The target was the minimal CRISPR polymerase domain-containing protein from Thermogemmatispora, and the binder was a nanobody. Residues were numbered sequentially along each chain.

Target sequence: MGVIEHRSGYQVERVYGIDGDKIGARLEALFIQNDLAEIRRFSQRVTEAMEEIKRLIKCNDGDIVFCSGDSILFLGNFEDEWCRWILQRFAELTGCTASMGVGESPQEAYLGLKLAKAVGGGALIYYRQWETCP

Starting nanobody, the first template: QVQLVESGGGLVQAGGSLRLSCAASGSTFIPTVMGWYRQAPGKQRDFLAVINYRGGAAYADSVKGRFTISRDNAKNTAYLQMNSLKVEDTAVYYCAALFRGLPDQLYWGQGTQVTVSS

Structure prediction before any mutation:
């Protein structure tokens, strides 16, 4: 067992940022269409998606740091396939894609998320700063 | 073409057990993550459990301790052992999977009915 019993010391805990793609734009379009019923249905679908995603994160021992609207920041060690499962469920429930940024710090996760958005959304980006001393 | 086929559903008395199976058929691609959801009438599809290729599993709190997910990679099949069943477990149970080498999307089975009688 030895060194493996110090998993937290050997497993690099990662920081994950999730954000829905164009959720605000979708909602804005519904306001312009003056469609209260669809505004309510879309808002409910986003809420339900976020609740399932929080459960999926917690079930794999993830630590949710922040959850607001369509955004989540969490800590843990998630395999690529778990992250993709999460993103696919968001898309199925809302009809909008989501993006995820991953790093070893909140800054790296945020930058990965920004890059995922810049390449068109619906992406999972692992980001690592290569330069640490200016 | 990939298909997921659930089996093992049926009628069972409260306190009883059932074992569901989900076989990936018609495919040379290997399911990487497999999972189970359920949907009661008028409700959203609820997450129950997922299992990765190496057997690592995660469970929803509502079924932890009563349900066990497992897989047989030689048969590309996932199982859900359901013990101590309650009337509120009555639902259609759905299998889902991700596949290596196929488009990055979830593939769903057609579902199998589980009815728990009091």
């Amino acid at each position: 067992m030895g060194v493996i019993e110090h998993r937290s010391g050997y497993q690099v805990e990662r920081v994950y940022g999730i954000d829905g793609d164009k959720i605000g734009a979708r909602l804005e379009a519904l306001f312009i269409q003056n469609d209260l019923a669809e505004i309510r249905r879309f808002s409910q679908r986003v809420t339900e998606a976020m609740e399932e995603i929080k459960r999926l994160i917690k079930c794999n021992d993830g630590d949710i740091v922040f959850c607001s609207g369509d955004s989540i920041l969490f800590l843990g060690n998630f395999e690529d396939e778990w992250c993709r499962w999460i993103l696919q469920r968001f898309a199925e429930l809302t009809g909008c894609t989501a993006s995820m940024g991953v790093g070893e710090s909140p800054q790296e996760a945020y930058l990965g998320l920004k890059l995922a958005k810049a390449v068109g959304g619906g992406a999972l980006i692992y980001y690592r700063q290569w330069e640490t001393c200016p | 073409q990939v298909q997921l086929v659930e089996s093992g559903g049926g009628l069972v008395q409260a306190g009883g057990s059932l074992r569901l199976s989900c076989a990936a058929s018609g495919s040379t691609f290997i399911p990487t993550v497999m999972g189970w959801y359920r949907q009661a009438p008028g409700k959203q599809r609820d997450f129950l459990a997922v299992i990765n290729y190496r057997g690592g599993a995660a469970y929803a709190d509502s079924v932890k301790g009563r349900f066990t997910i497992s897989r047989d990679n030689a048969k590309n099949t996932a199982y859900l052992q359901m013990n101590s069943l309650k009337v509120e477990d009555t639902a259609v149970y759905y299998c889902a999977a991700l596949f290596r080498g196929l488009p990055d999307q979830l593939y769903w089975g057609q579902g199998t009915q589980v009815t728990v009688s009091s």

The structures and the binding outcomes below were all computed from predicted complexes; none was measured.

The first mutant carried the edits V33F and V50L, and it was predicted to be very harmful. In the template, binder Val33 (CDR1) lay against target Glu81 and Trp85, while binder Val50 (CDR2) sat on target Trp82 and Trp85. With both side chains enlarged, the model could no longer place the nanobody with confidence. Crowding against the shared Trp85 was a likely reason, though the two edits were not separated. The template stayed as it was.

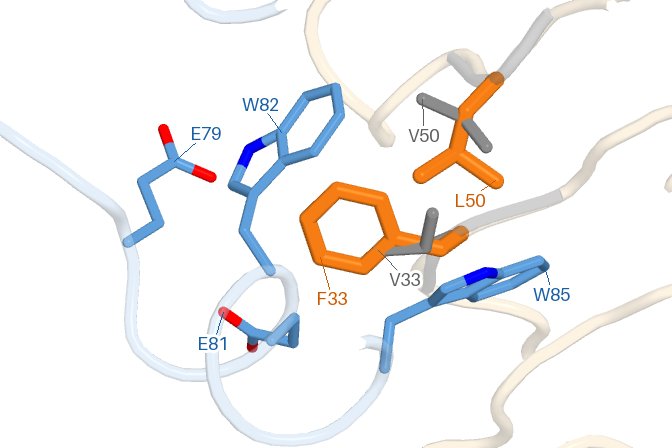
Edits V33F and V50L, with the old side chains in gray, the new ones in orange and target residues Glu79, Glu81, Trp82 and Trp85 in blue. Throughout, dashed lines are the polar contacts of just the one model drawn; the description keeps to bonds found in a majority of the models.

The next mutant combined Y59P in CDR2 with L98V in CDR3. It was inferior by the score, by a wide margin, and was dropped. Binder Leu98 had rested on target Arg84 and Trp85; binder Tyr59 had only a marginal contact with target Cys59. Neither replacement came with a trustworthy placement. Valine is shorter than leucine and probably covered less of Trp85, but proline also restricts the backbone, so the blame could not be divided.

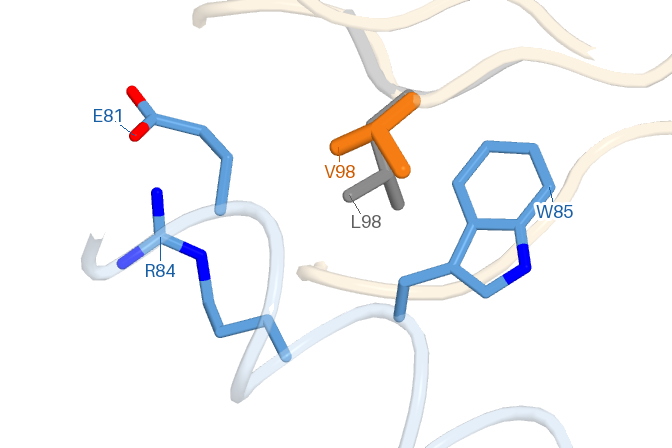
Edit L98V beside target residues Glu81, Arg84 and Trp85.

T32S and G35V, both in CDR1, were then tried on the unchanged template. This mutant was expected to be a much weaker binder, and the template was kept. Binder Thr32 had been at the fringe of target Glu81, and binder Gly35 at the fringe of target Trp85. The predicted complex became unreliable. Threonine to serine is a small, polar-for-polar change; putting a branched side chain where glycine had none was probably the greater disturbance.

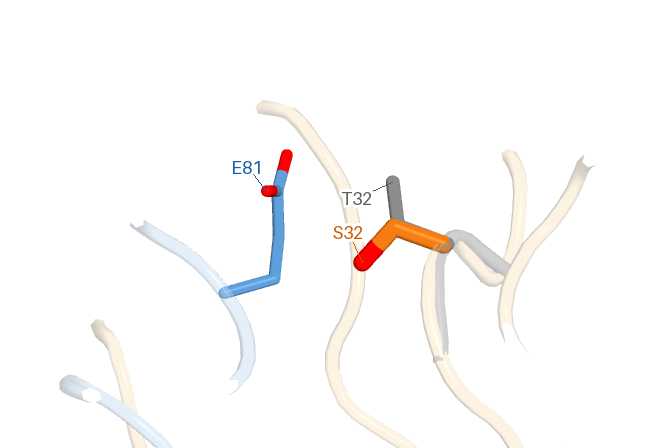
Edit T32S beside target residue Glu81.

A58D in CDR2 and Q105G in CDR3 came next, and the pair was predicted to be strongly harmful. Binder Ala58 had been packed against target Cys59 and Trp82, whereas binder Gln105 had merely grazed target Gln88. The model lost its grip on how the mutant would dock. Placing a negative charge against Cys59 and the aromatic Trp82 was plausibly unfavorable, although Q105G may have contributed. The mutant was not carried forward.

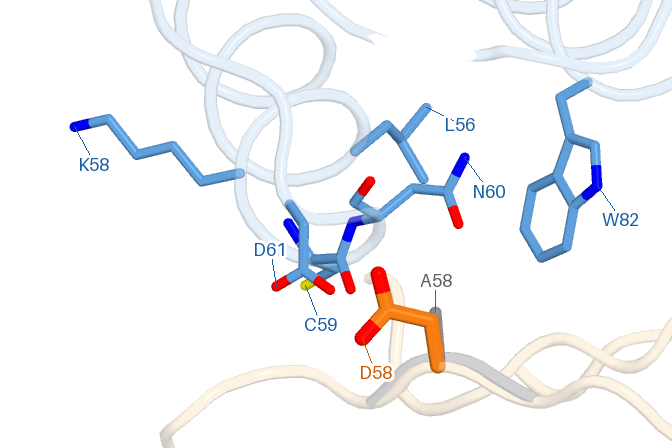
Edit A58D among target residues Leu56, Lys58, Cys59, Asn60, Asp61 and Trp82.

Position 58 was revisited with A58S, joined by L98M in CDR3. This mutant was superior by the score, a plain gain, and became the new template. Binder Ser58 kept its packing on target Cys59 and added a hydrogen bond to target Asn60, but gave up Trp82. Binder Met98 still covered target Trp85 while losing Arg84. Elsewhere, binder Leu106 lost its packing on target Glu92. The small, polar serine could have helped through its new hydrogen bond, but the edits were made together and the credit stayed shared.

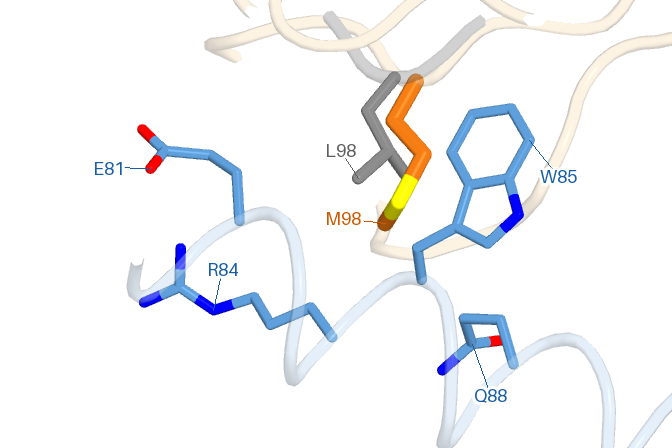
Edit L98M beside target residues Glu81, Arg84, Trp85 and Gln88.

On this new template, T32S returned, now paired with L106M in CDR3. The mutant was expected to be a stronger binder, again by a plain margin, and it replaced the template. Binder Ser32 stayed at the edge of target Glu81, much as Thr32 had. Binder Met106 held Trp85, Gln88 and Arg89 of the target and also reached Glu92, perhaps because methionine is long and flexible. Around them, binder Tyr37 gained a hydrogen bond to target Arg89, and binder Asn52 exchanged its hydrogen bond to target Glu79 for packing on Trp82. Binder Phe47 swapped target Cys59 for Glu52. Since serine at 32 was tolerated here, G35V looked the likelier fault in the earlier T32S mutant.

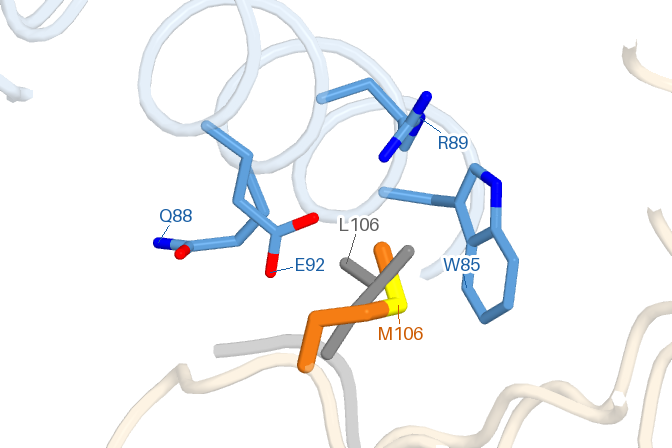
Edit L106M beside target residues Trp85, Gln88, Arg89 and Glu92.

Three edits followed: S32R in CDR1, V50Q in CDR2 and D104V in CDR3. They were predicted to be very harmful together, and the template was retained. Binder Asp104 had formed a salt bridge with target Arg84 and packed on target Gln88; valine, being uncharged, could not keep that salt bridge. Binder Val50 had also given an apolar surface to target Trp82 and Trp85, which glutamine made polar. No dependable pose emerged. Loss of the charge pair was a reasonable suspect, not a proven one.

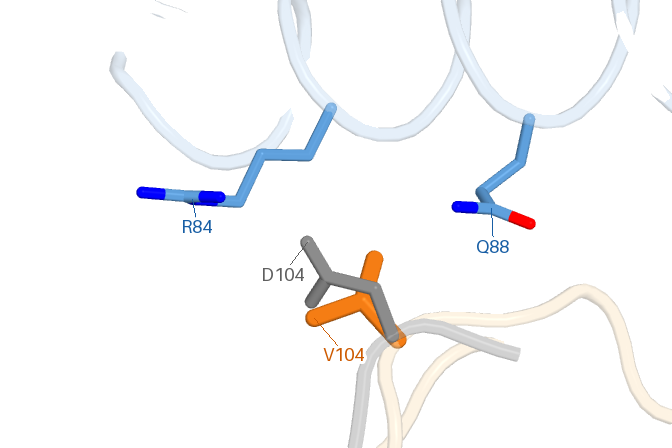
Edit D104V beside target residues Arg84 and Gln88.

N52D, G56E and Y59R then altered CDR2 alone. By the score this mutant was far inferior, and it was set aside. Binder Asn52 had packed on target Trp82, binder Gly56 had lain at its margin, and binder Tyr59 had lightly touched target Cys59. The predicted arrangement dissolved into uncertainty. Two of the edits added negative charge near target Glu79 and Glu81, so repulsion was a likely cost; the part played by Arg59 remained unknown.

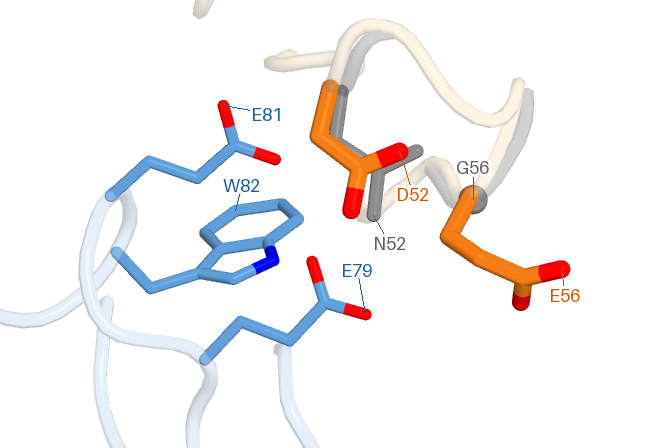
Edits N52D and G56E beside target residues Glu79, Glu81 and Trp82.

G35L in CDR1 and A97G in CDR3 were tested next. The mutant was expected to be a much weaker binder, so nothing was carried forward. Both binder residues, Gly35 and Ala97, had only peripheral contact with target Trp85. After the edits, the docking could not be modelled with assurance. A large leucine in place of glycine probably caused crowding, in line with the earlier failure of G35V, but A97G was not tested separately.

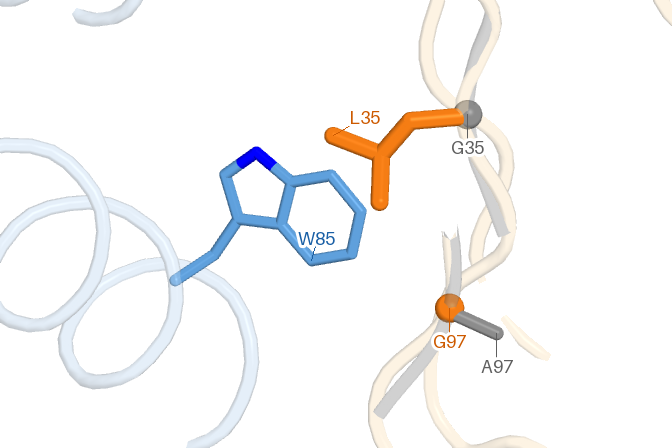
Edits G35L and A97G beside target residue Trp85.

The following mutant held V33Y in CDR1 with M98D and D104N in CDR3. It was predicted to be severely harmful, and the template survived. Binder Val33 had packed on target Glu81 and Trp85, binder Met98 on target Arg84, Trp85 and Gln88, and binder Asp104 had been salt-bridged to target Arg84. The new complex had no settled placement. Aspartate at 98 replaced a long apolar side chain over Trp85 with a short charged one, while asparagine at 104 removed a charge. Either could have hurt, as could the bulk of Tyr33.

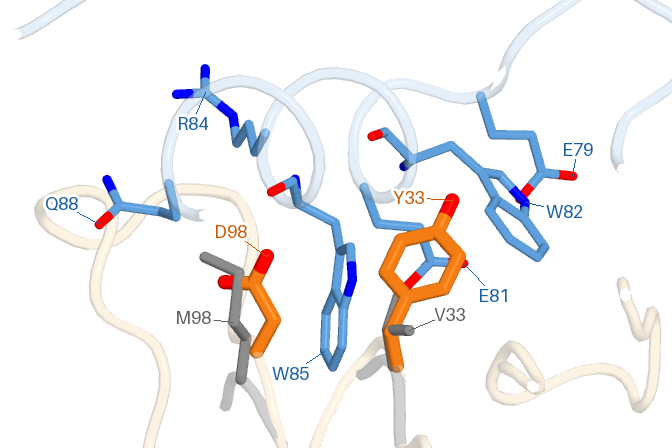
Edits V33Y and M98D among target residues Glu79, Glu81, Trp82, Arg84, Trp85 and Gln88.

D104N was tried again, this time with G35E in CDR1. The result was much inferior by the score, and the edits were discarded. Asparagine is close to aspartate in size but neutral, so the salt bridge from binder position 104 to target Arg84 could not persist. Binder Gly35, at the margin of target Trp85, had meanwhile become a large acid. Again the model gave no convincing pose. The missing charge was a sensible explanation, but G35E clouded it.

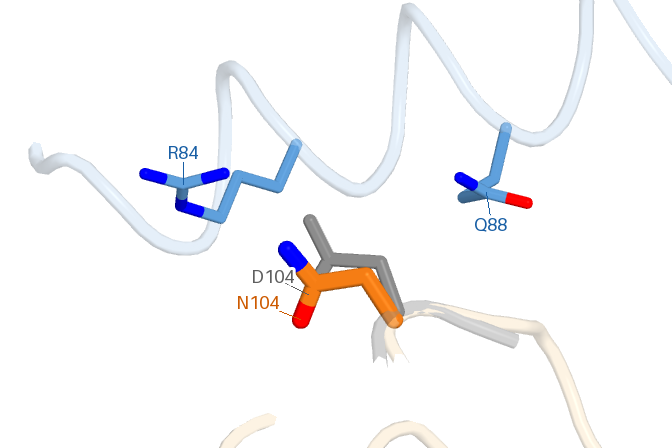
Edit D104N beside target residues Arg84 and Gln88.

S58F in CDR2 and M106Y in CDR3 brought two aromatic side chains into the template. The mutant was expected to be a much weaker binder and was rejected. Here a pose was predicted, but it had shifted. Binder Phe58 packed on target Glu52, Arg55, Leu56 and Cys59, losing the serine's hydrogen bond to the backbone of Cys59 and its packing on Trp82. Binder Tyr106 gained a hydrogen bond to target Glu92 but lost Arg89. Binder Tyr37 lost its hydrogen bonds to target Glu52, Trp85 and Arg89, making one to Glu92 instead. The added bulk probably displaced the nanobody, at the expense of established contacts.

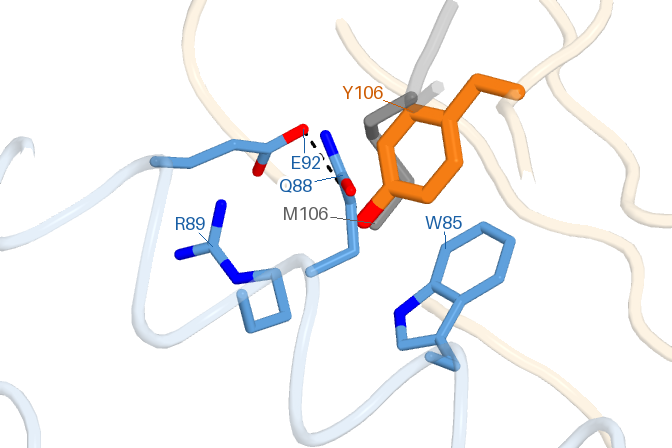
Edit M106Y beside target residues Trp85, Gln88, Arg89 and Glu92.

S32K in CDR1 was combined with A97M and M98L in CDR3. This mutant was predicted to be harmless, roughly level with the template, which was therefore kept. Binder Lys32 and Met97 stayed peripheral to target Glu81 and Trp85, respectively. Binder Leu98 still packed on target Arg84 and Trp85 but lost Gln88. Binder Asn52 regained a hydrogen bond to target Glu79, and binder Arg100 formed a salt bridge with target Asp80, while binder Ser58 lost Trp82. These gains and losses may have balanced. Leucine and methionine, both long and apolar, seemed similarly serviceable at 98.

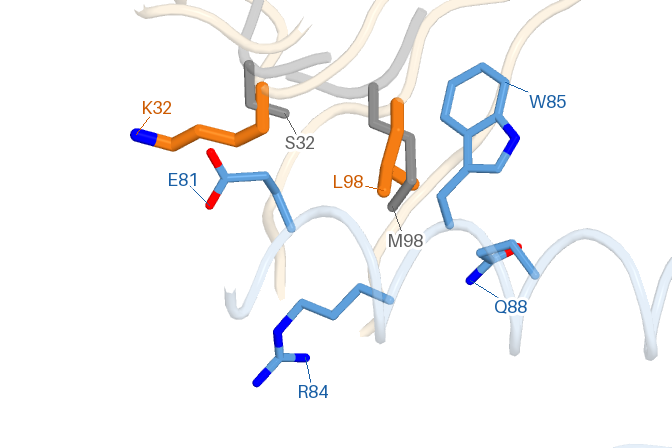
Edits M98L and S32K beside target residues Glu81, Arg84, Trp85 and Gln88.

V33I in CDR1 came together with N52S and Y53H in CDR2. The mutant was far superior by the score and became the new template. Binder Ile33 kept target Glu81 and Trp85, added packing on Trp82, and made a hydrogen bond to Glu81 through its own backbone. Binder Ser52 traded packing on target Trp82 for a hydrogen bond to Glu79; the backbone of binder His53 also hydrogen-bonded to Glu81. A salt bridge between binder Arg54 and target Glu79 was lost. Isoleucine's modest extra apolar bulk probably suited the tryptophans, but the large gain belonged to all three edits.

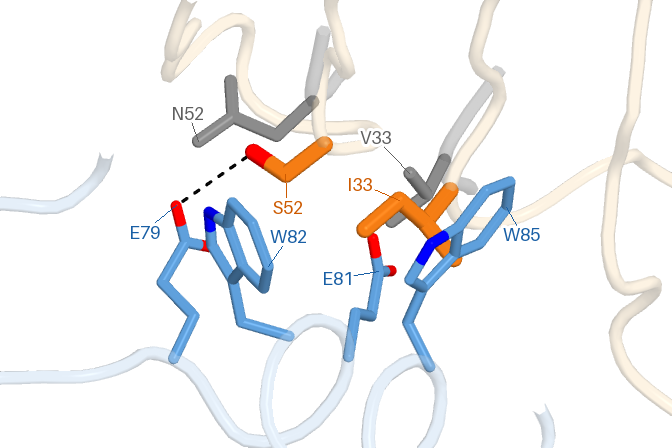
Edits V33I and N52S beside target residues Glu79, Glu81, Trp82 and Trp85.

Two edits were next made to that template: G35D in CDR1 and R100P in CDR3. They were predicted to be very harmful and were not adopted. Binder Arg100 had made a salt bridge with target Glu81, which the uncharged proline could not make. Binder Gly35, still just brushing target Trp85, had gained an acidic side chain. Confidence in the docking vanished. Loss of the arginine's charge was a likely contributor, alongside the intrusion at 35.

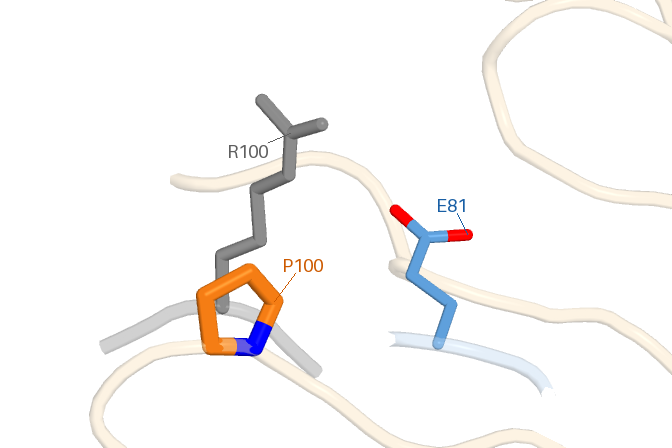
Edit R100P beside target residue Glu81.

S52Y in CDR2 was paired with M106G in CDR3. The mutant was expected to be a much weaker binder, leaving the template in place. Binder Met106 had packed on target Trp85, Gln88, Arg89 and Glu92, and glycine offered no side chain to cover them. Binder Ser52 had hydrogen-bonded to target Glu79 before a bulky tyrosine replaced it. The prediction no longer supported a definite interface. The emptied space at 106 was probably costly, but S52Y could not be cleared.

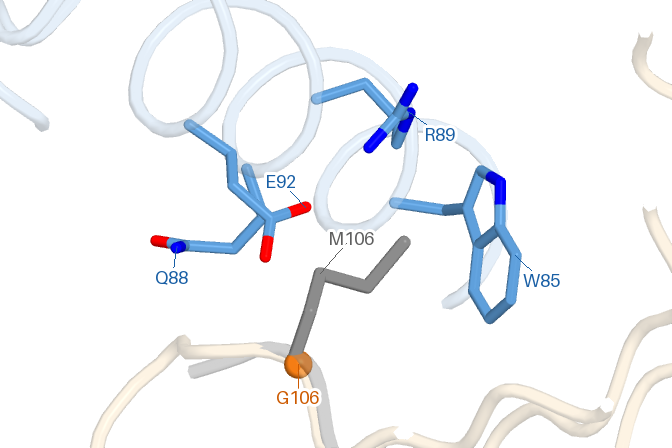
Edit M106G beside target residues Trp85, Gln88, Arg89 and Glu92.

S52K in CDR2 and A96V in CDR3 were then combined. This mutant was inferior by the score, again by a large margin, and was refused. Binder Lys52 actually gained contacts, with a hydrogen bond to target Asn60 and packing on Glu79 and Trp82, and binder Val96 still packed on Trp85. However, binder Ile33 lost its backbone hydrogen bond to target Glu81, and binder Tyr37 lost both its hydrogen bond to and its packing on Trp85. Those losses fit a weaker prediction, but did not clearly account for so large a drop.

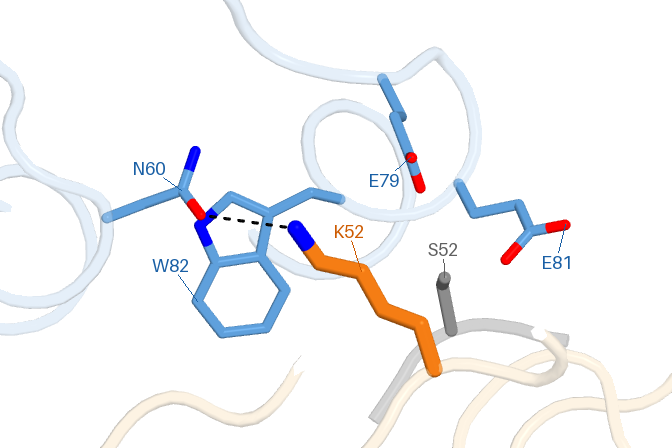
Edit S52K among target residues Asn60, Glu79, Glu81 and Trp82.

S32T and I33V, both in CDR1, were tried on the same template. The mutant was predicted to be strongly harmful, and the template remained. Binder Thr32 packed on target Glu81 just as Ser32 had. Binder Val33 kept Glu81 and Trp85 but lost Trp82 and the backbone hydrogen bond to Glu81. Binder Ser58 no longer packed on target Asn60, though binder Ser52 gained Trp82. The smaller valine probably filled the site less well, but the contacts alone did not explain the size of the fall.

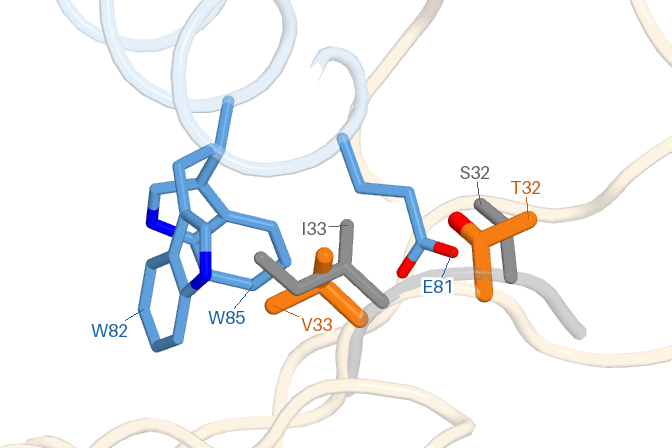
Edits I33V and S32T beside target residues Glu81, Trp82 and Trp85.

The best design overall was therefore the template formed by V33I, N52S and Y53H on top of A58S, L98M, T32S and L106M. It was predicted to be far superior to the starting nanobody, with a confident modelled interface.

Final nanobody: QVQLVESGGGLVQAGGSLRLSCAASGSTFIPSIMGWYRQAPGKQRDFLAVISHRGGASYADSVKGRFTISRDNAKNTAYLQMNSLKVEDTAVYYCAAMFRGLPDQMYWGQGTQVTVSS

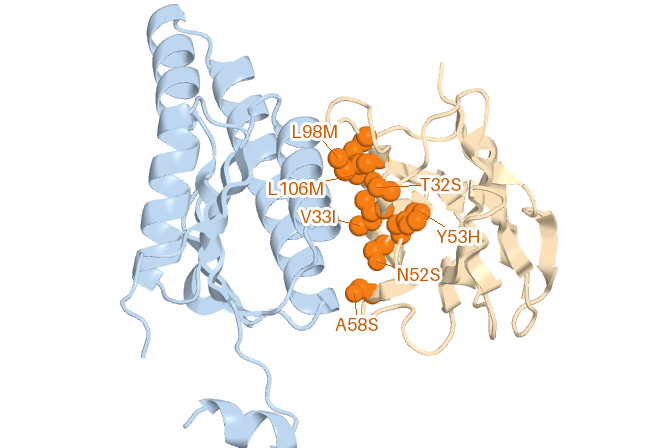
The whole final complex, with the target in pale blue, the nanobody in pale orange and the side chains changed from the start as orange spheres.

Taken together, the predictions favored a binder that covered target Trp82 and Trp85 with fitted apolar side chains and answered the surrounding charges. Isoleucine at binder position 33 looked best, valine was workable in earlier templates, and the mutants with aromatic residues there failed. Valine was the residue to keep at 50. Position 98 favored methionine or leucine, and 106 favored methionine; short or acidic replacements at 98, and glycine or tyrosine at 106, appeared only in failed mutants.

Around this core, the predictions favored Asp104 facing target Arg84, Arg100 facing target Glu81, and small polar serines at 52 and 58 near target Glu79 and Asn60. Added acids near Glu79 and Glu81 were best avoided, as was bulk at 58. Gly35 was best left alone: every mutant that replaced it failed, though always with a second edit present. Most of these lessons came from combined edits, so they were preferences to test singly, not settled rules.